Student: A lysine stands on a helix of Aeropyrum ribonuclease P protein component 2, among hydrophobic side chains and arginines. What does a nanobody need to bind there?

The target is: MRLRRLAGRRPRRRYVAFEVLSLDGPPPGKGEFEEALRGVYLKAFGAESLALARPRIVYYEEESGRGVVAVVRDYRYHILAALGLVRMAGGRRVLVVPLRTSGTVKGALRAFRSPGAPGRGGV

The starting nanobody is: QVQLVESGGGLVQAGGSLRLSCAASGSTSNIMMMGWYRQAPGKQRELVAAIVGKDYLEYADSVKGRFTLSRDNAKNTVYLQMNSLKPEDTAVYYCNVVTKGDYWGQGTQVTVSS

Predicted starting complex, target first:
Amino acid sequence: MRLRRLAGRRPRRRYVAFEVLSLDGPPPGKGEFEEALRGVYLKAFGAESLALARPRIVYYEEESGRGVVAVVRDYRYHILAALGLVRMAGGRRVLVVPLRTSGTVKGALRAFRSPGAPGRGGV
Amino acid sequence: QVQLVESGGGLVQAGGSLRLSCAASGSTSNIMMMGWYRQAPGKQRELVAAIVGKDYLEYADSVKGRFTLSRDNAKNTVYLQMNSLKPEDTAVYYCNVVTKGDYWGQGTQVTVSS
Repeated sequence: MRLRRLAGRRPRRRYVAFEVLSLDGPPPGKGEFEEALRGVYLKAFGAESLALARPRIVYYEEESGRGVVAVVRDYRYHILAALGLVRMAGGRRVLVVPLRTSGTVKGALRAFRSPGAPGRGGV
Repeated sequence: QVQLVESGGGLVQAGGSLRLSCAASGSTSNIMMMGWYRQAPGKQRELVAAIVGKDYLEYADSVKGRFTLSRDNAKNTVYLQMNSLKPEDTAVYYCNVVTKGDYWGQGTQVTVSS
């Protein structure tokens, strides 16, 4: 048990797909949303938690507000809560809807694939 | 629909280098992820390297520092520069492009002899 954690140099990550629904015009830009998410996380869980969780937007479609955030596995529920707490980003009122959590980026991106589109399923 | 053209595989001695390329054509306006997977005989297909969105790079731990993924956005082409090749890198390498669908190349053999 302990040897597995000592052998691992990189923390395992989780990837949460989400959609940002803007109530006041177009969705916020990637940087605007990332700032809002970090701010909400910091207020809810503090600086030490934020530093350990290392949330990062790894995919963001500014036209639709669809994105994927990476987080250290042990903080997956913290990031889910933070997503739900975002109310303003880039001066716009927003609602954030989590869609899928996965251990891989590709798994999270399945939230944005069309039903019945080509694909055999991935790793 | 997306078509993928892979090239650059072959036989190389350990310590050598290869460069793989994959050009995507067709309905390429919404590419979310491009990269390379590999599958050795008797093993499961594994991620080697991918570009997610604009600029997020992900590499398998076993290839970090040796392999470099890059993209030419104008050509929708991704390149995998493989340096310091080892016999354990021997596999079929598959280009993967994710849009609204999940598209795979035919695969190209990379063989690294000791």

Tutor: That is target Lys106, numbering each chain sequentially rather than by an antibody scheme. Nothing here is measured in a lab: the structures are predicted, and each effect is judged by how the model scores the interface. Each step modifies the best design so far, the parent sequence.

Student: What happens with Gly53Tyr in CDR2 and Asn96Leu in CDR3?

Tutor: Together they are predicted to weaken binding greatly. Binder Gly53 only grazes target Val58 and Tyr59, while binder Asn96 hydrogen-bonds to target Lys106. The variant cannot be placed reliably. Leucine cannot make that bond and tyrosine may crowd the loop, but their effects are not separated.

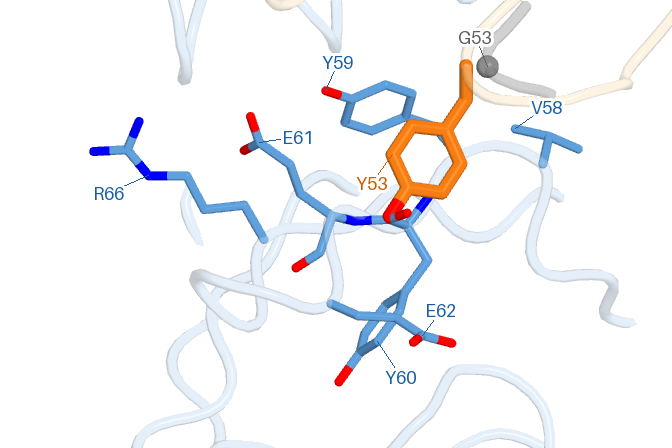
Gly53Tyr laid onto the parent's pose near target Val58 and Tyr59, with the old residue gray, the new orange and the target blue. In every panel, a dashed line is a polar contact in that particular model; the text follows the consensus of the predictions, so the two can differ.

Student: And Glu58Trp in CDR2?

Tutor: The modelled interaction gets much weaker. The binder's glutamate lightly touches target Arg13, Tyr15 and Val105, and with tryptophan no dependable pose emerges. The large ring may not fit there.

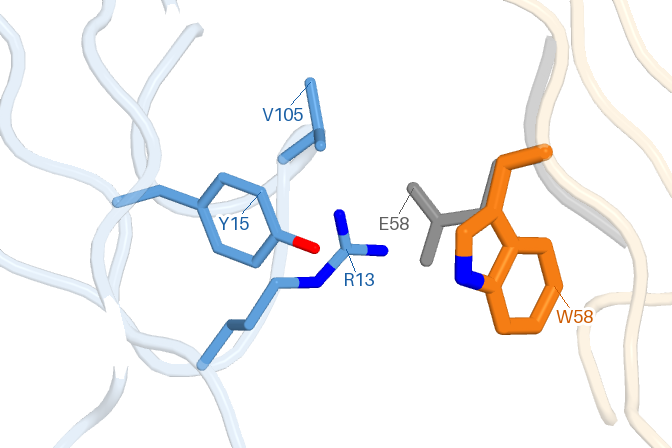
Glu58Trp laid onto the parent's pose beside target Arg13, Tyr15 and Val105.

Student: What about Val52Ile, also in CDR2?

Tutor: It is predicted to bind far more tightly and becomes the parent sequence. Both side chains rest against target Tyr59 and Val105, so isoleucine's extra carbon probably fills the same hydrophobic space more completely.

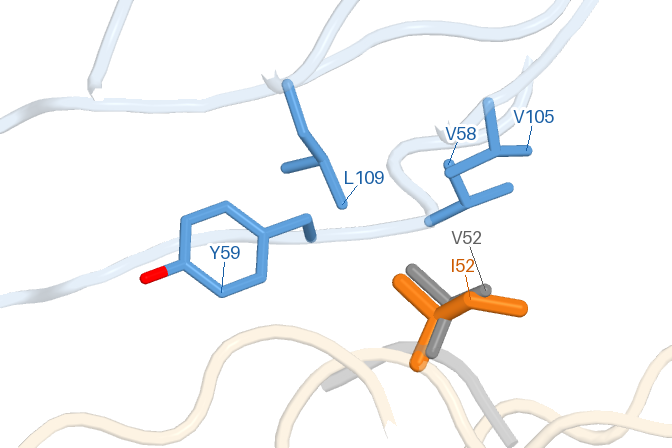
Val52Ile among target Val58, Tyr59, Val105 and Leu109.

Student: How does Ile52Leu compare?

Tutor: It is far inferior by the score, so isoleucine stays. Leucine keeps target Val105 but trades Tyr59 for Val58, and the nanobody shifts. These side chains are isomers, which suggests that the position of the branch matters as well as size.

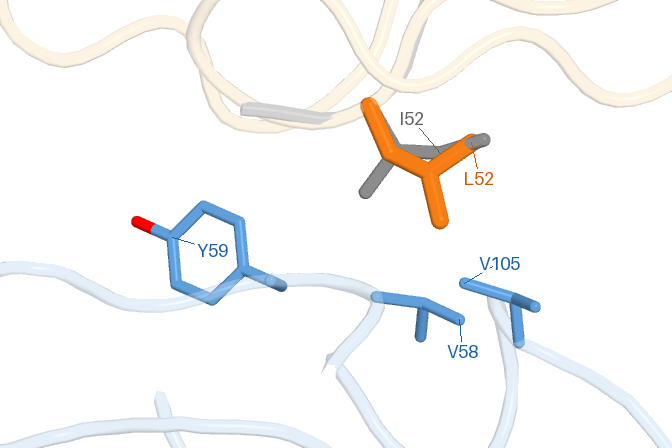
Ile52Leu with target Val58, Tyr59 and Val105.

Student: What does Val98Glu do in CDR3?

Tutor: Predicted binding is essentially unchanged, and valine is retained. Valine lies against target Lys106 and Arg113. Glutamate forms salt bridges with both and touches target Leu109, while binder Asp102 gains contact with Arg113. The cost of stripping water from the new charge may cancel those gains.

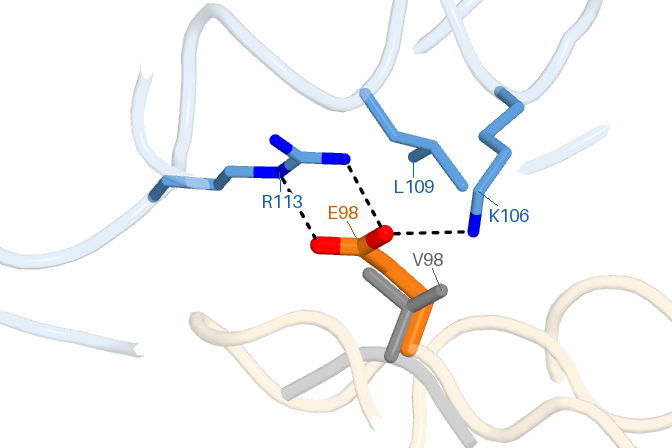
Val98Glu with target Lys106, Leu109 and Arg113.

Student: Suppose a step combines Asn96Asp and Gly101Tyr in CDR3?

Tutor: That is predicted to strengthen binding, and both replacements enter the parent sequence. At binder position 96, the hydrogen bond to target Lys106 becomes a salt bridge. Binder Tyr101 lies against the target loop at Ser114, Ala117 and Pro118, which glycine hardly reaches. Binder Lys100 also settles against Ser114, though binder Asp102 loses its backbone hydrogen bond to Pro118. Charge pairing, loop coverage or both could be responsible.

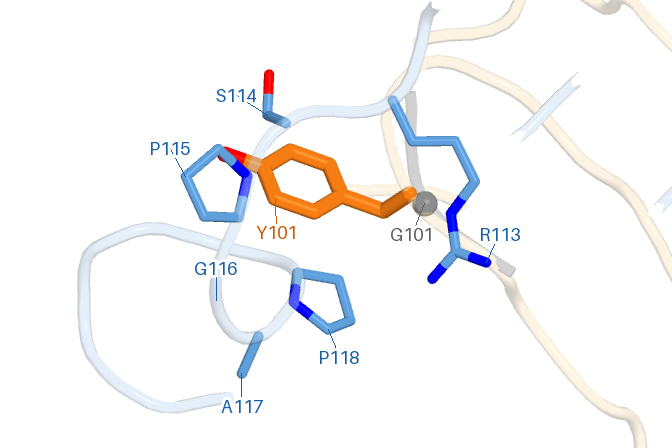
Gly101Tyr beside target Ser114, Ala117 and Pro118.

Student: And Met32Tyr in CDR1 together with Tyr101Gly?

Tutor: This variant is predicted to bind much more weakly. Binder Tyr32 keeps methionine's contacts with target Tyr59, Leu109 and Phe112, adding a hydrogen bond to the Phe112 backbone. Binder Gly101, however, gives up the loop packing. Binder Val98 and Lys100 lose their packing against target Arg113 and Ser114, although Asp102 recovers its backbone bond. Either a rigid ring at 32 or the missing ring at 101 might explain it.

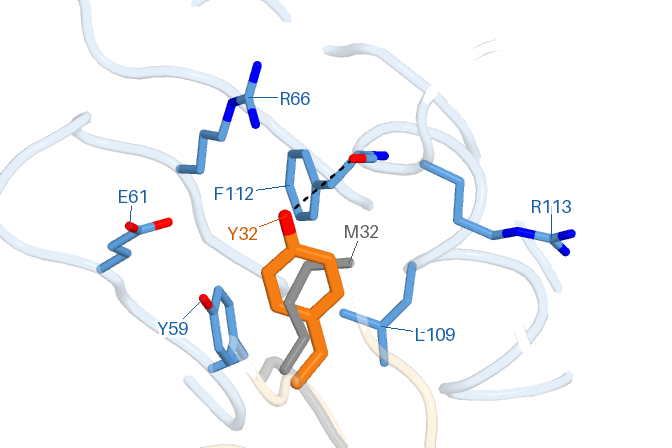
Met32Tyr with target Tyr59, Leu109 and Phe112.

Student: What of Tyr56Ile in CDR2 with Asp102Asn in CDR3?

Tutor: The modelled interaction weakens sharply. In the parent sequence, Tyr56 leans on target Arg56 and Val58, and Asp102 forms salt bridges with target Lys106 and Arg113. The variant's placement is uncertain. Neutralizing the aspartate is a plausible cause, though this step does not isolate it.

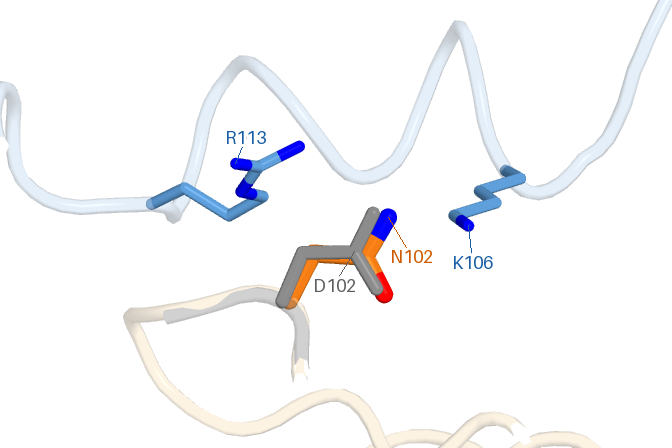
Asp102Asn laid onto the parent's pose near target Lys106 and Arg113.

Student: How about Tyr56Gly with Asp96Tyr?

Tutor: The pair is far inferior by the score, and the model finds no trustworthy arrangement. Glycine removes the side chain that meets target Arg56 and Val58, while tyrosine puts a bulky neutral ring where an acid pairs with target Lys106. Either could contribute.

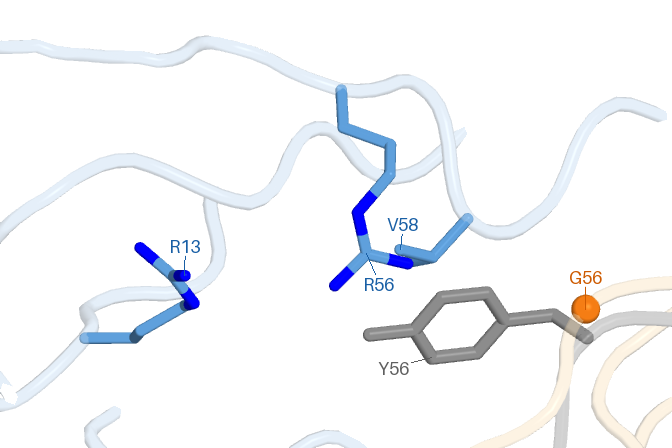
Tyr56Gly with target Arg13, Arg56 and Val58.

Student: And Tyr56Ser with Tyr103Glu in CDR3?

Tutor: Predicted binding stays about level, so neither is carried forward. Binder Ser56 loses target Arg56 but still touches Val58 and hydrogen-bonds to its backbone. Binder Glu103 loses tyrosine's contact with target Pro118 and finds no lasting partner. Neither ring seems essential, although a gain could be masking a loss.

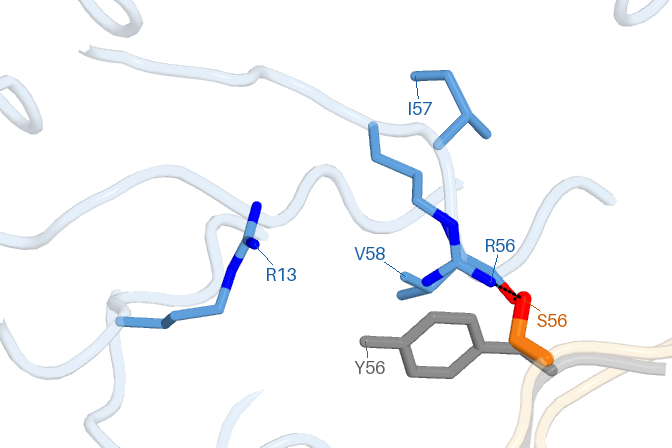
Tyr56Ser with target Arg56, Ile57 and Val58.

Student: What comes of Met32Glu with Tyr103Trp?

Tutor: They are predicted to weaken binding severely. Binder Glu32 keeps target Tyr59 and Leu109 but loses Phe112, and binder Trp103 meets target Arg120 instead of Pro118. Binder Val98 also parts from target Arg113, and binder Lys100 loses its packing and backbone bond with target Ser114. A charge on a hydrophobic patch is probably costly, but tryptophan may share the blame.

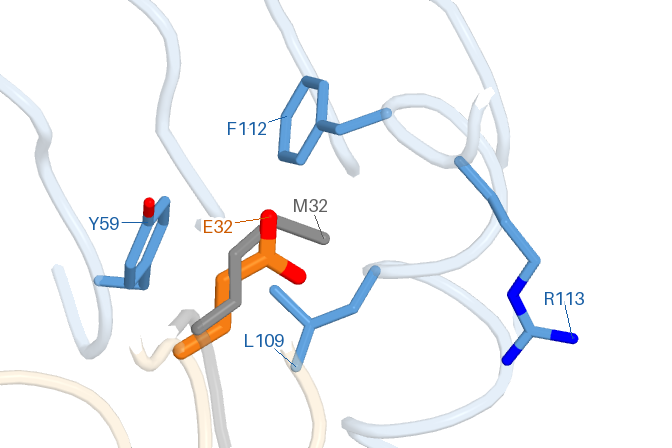
Met32Glu with target Tyr59, Leu109 and Phe112.

Student: What does Tyr56His do alone?

Tutor: The modelled interaction gets stronger, and histidine joins the parent sequence. It stays against target Val58 and lets go of target Arg56. A smaller polar ring may sit more comfortably beside this strand, but the contacts alone do not explain the gain.

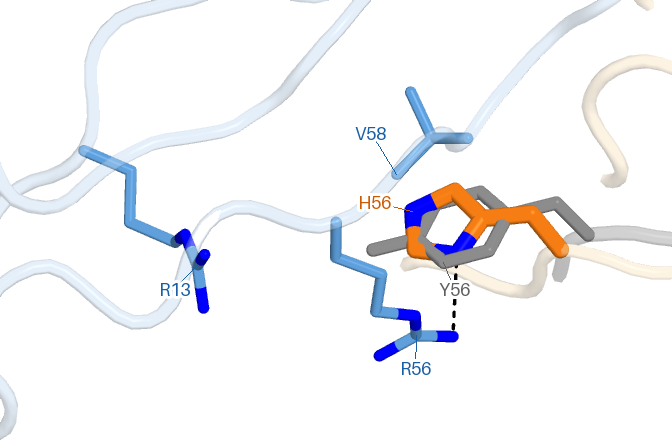
Tyr56His with target Arg13, Arg56 and Val58.

Student: And Glu58Tyr?

Tutor: It is predicted to bind far more weakly. In the parent sequence, Glu58 now hydrogen-bonds to target Tyr15. Tyrosine makes no consistent contact, and the nanobody moves. As with tryptophan, an aromatic ring seems a poor substitute for the flexible acid.

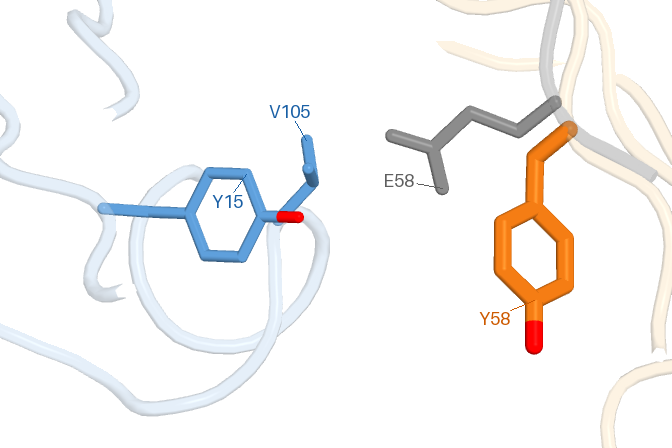
Glu58Tyr with target Tyr15 and Val105.

Student: How does Asp96Ile fare?

Tutor: The modelled interaction becomes much weaker. Isoleucine cannot form aspartate's salt bridge with target Lys106, and no reliable pose remains. This single replacement supports the idea that the lysine needs a polar partner here.

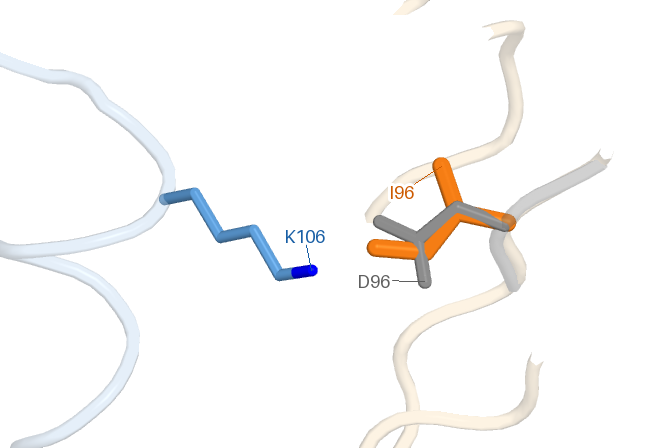
Asp96Ile laid onto the parent's pose beside target Lys106.

Student: What about Asp102Thr?

Tutor: By the score, it is greatly inferior. The binder's aspartate bridges target Lys106 and Arg113, whereas the threonine variant cannot be positioned with confidence. Threonine, like asparagine earlier, is polar but neutral, so the charge itself probably matters.

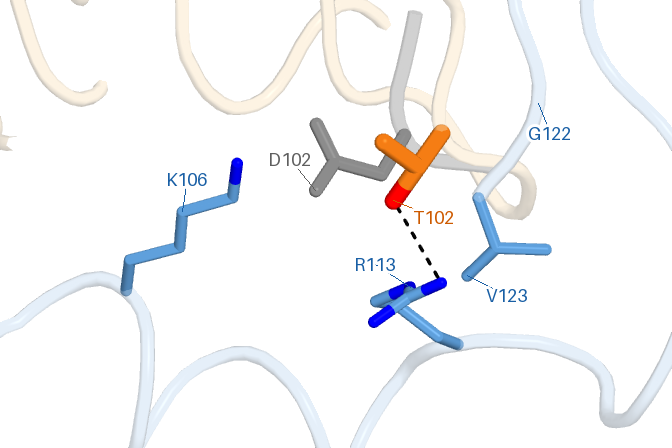
Asp102Thr with target Lys106 and Arg113.

Student: And Gly53Arg?

Tutor: That replacement is predicted to weaken binding greatly. Where glycine just brushes target Tyr59, arginine presses against it and forms a salt bridge with target Glu63. Binder framework residue Tyr37 also gains contact with target Lys106. These additions do not explain the loss. Perhaps the loop needs glycine's small size or backbone freedom, which would also fit the earlier tyrosine variant.

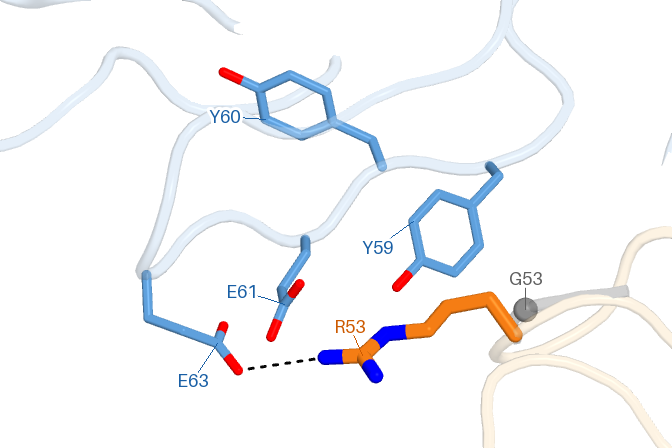
Gly53Arg with target Tyr59 and Glu63.

Student: What happens with Asp96Glu?

Tutor: Predicted binding is much weaker. Glutamate preserves the salt bridge with target Lys106 and also lies against that residue, so charge alone is apparently insufficient. Its extra carbon may force an awkward geometry where the shorter aspartate and asparagine fit.

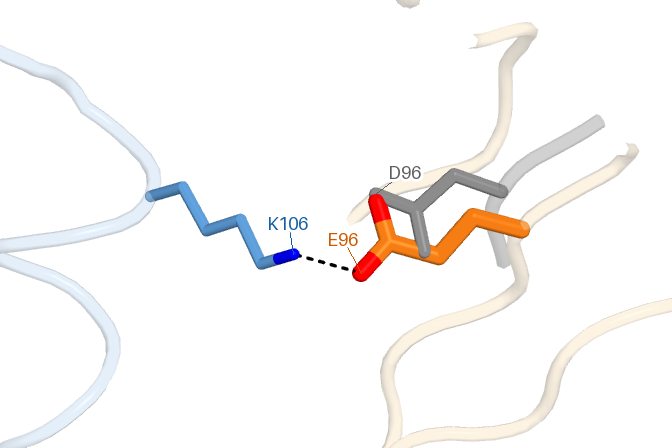
Asp96Glu beside target Lys106.

Student: Which design is best overall?

Tutor: The one carrying Val52Ile, Tyr56His, Asn96Asp and Gly101Tyr. It is predicted to bind far more tightly than the starting nanobody, with a confidently modelled interface.

Its sequence is: QVQLVESGGGLVQAGGSLRLSCAASGSTSNIMMMGWYRQAPGKQRELVAAIIGKDHLEYADSVKGRFTLSRDNAKNTVYLQMNSLKPEDTAVYYCDVVTKYDYWGQGTQVTVSS

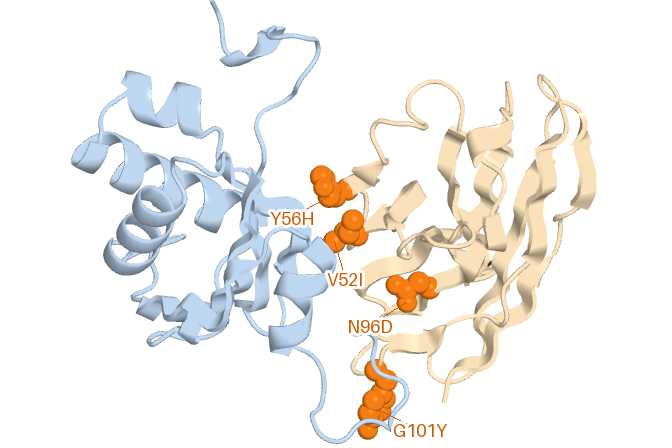
The whole final complex, with the target pale blue, the binder pale orange and side chains that differ from the start as orange spheres.

Student: So what does this target want from a binder?

Tutor: The predictions favor short acids facing its basic helix: binder Asp96 at target Lys106, and binder Asp102 at Lys106 and Arg113. They also favor well-fitted hydrophobic side chains, with binder Ile52 against target Tyr59 and Val105, and binder Met32 across target Tyr59, Leu109 and Phe112. Binder Met33, never varied, touches Lys106 and Leu109.

Around that core, binder His56 meets target Val58, and binder Glu58 hydrogen-bonds to target Tyr15. Binder Lys100 and Tyr101 hold the target loop around Ser114, though the evidence for Tyr101, as for Met32, comes only from paired replacements.

On the binder, the predictions argue against leucine at 52, large residues in place of Gly53, aromatic rings at 58, longer or hydrophobic side chains at 96, and losing the charge at 102. They favor a salt bridge only where the side chain making it also seems to fit.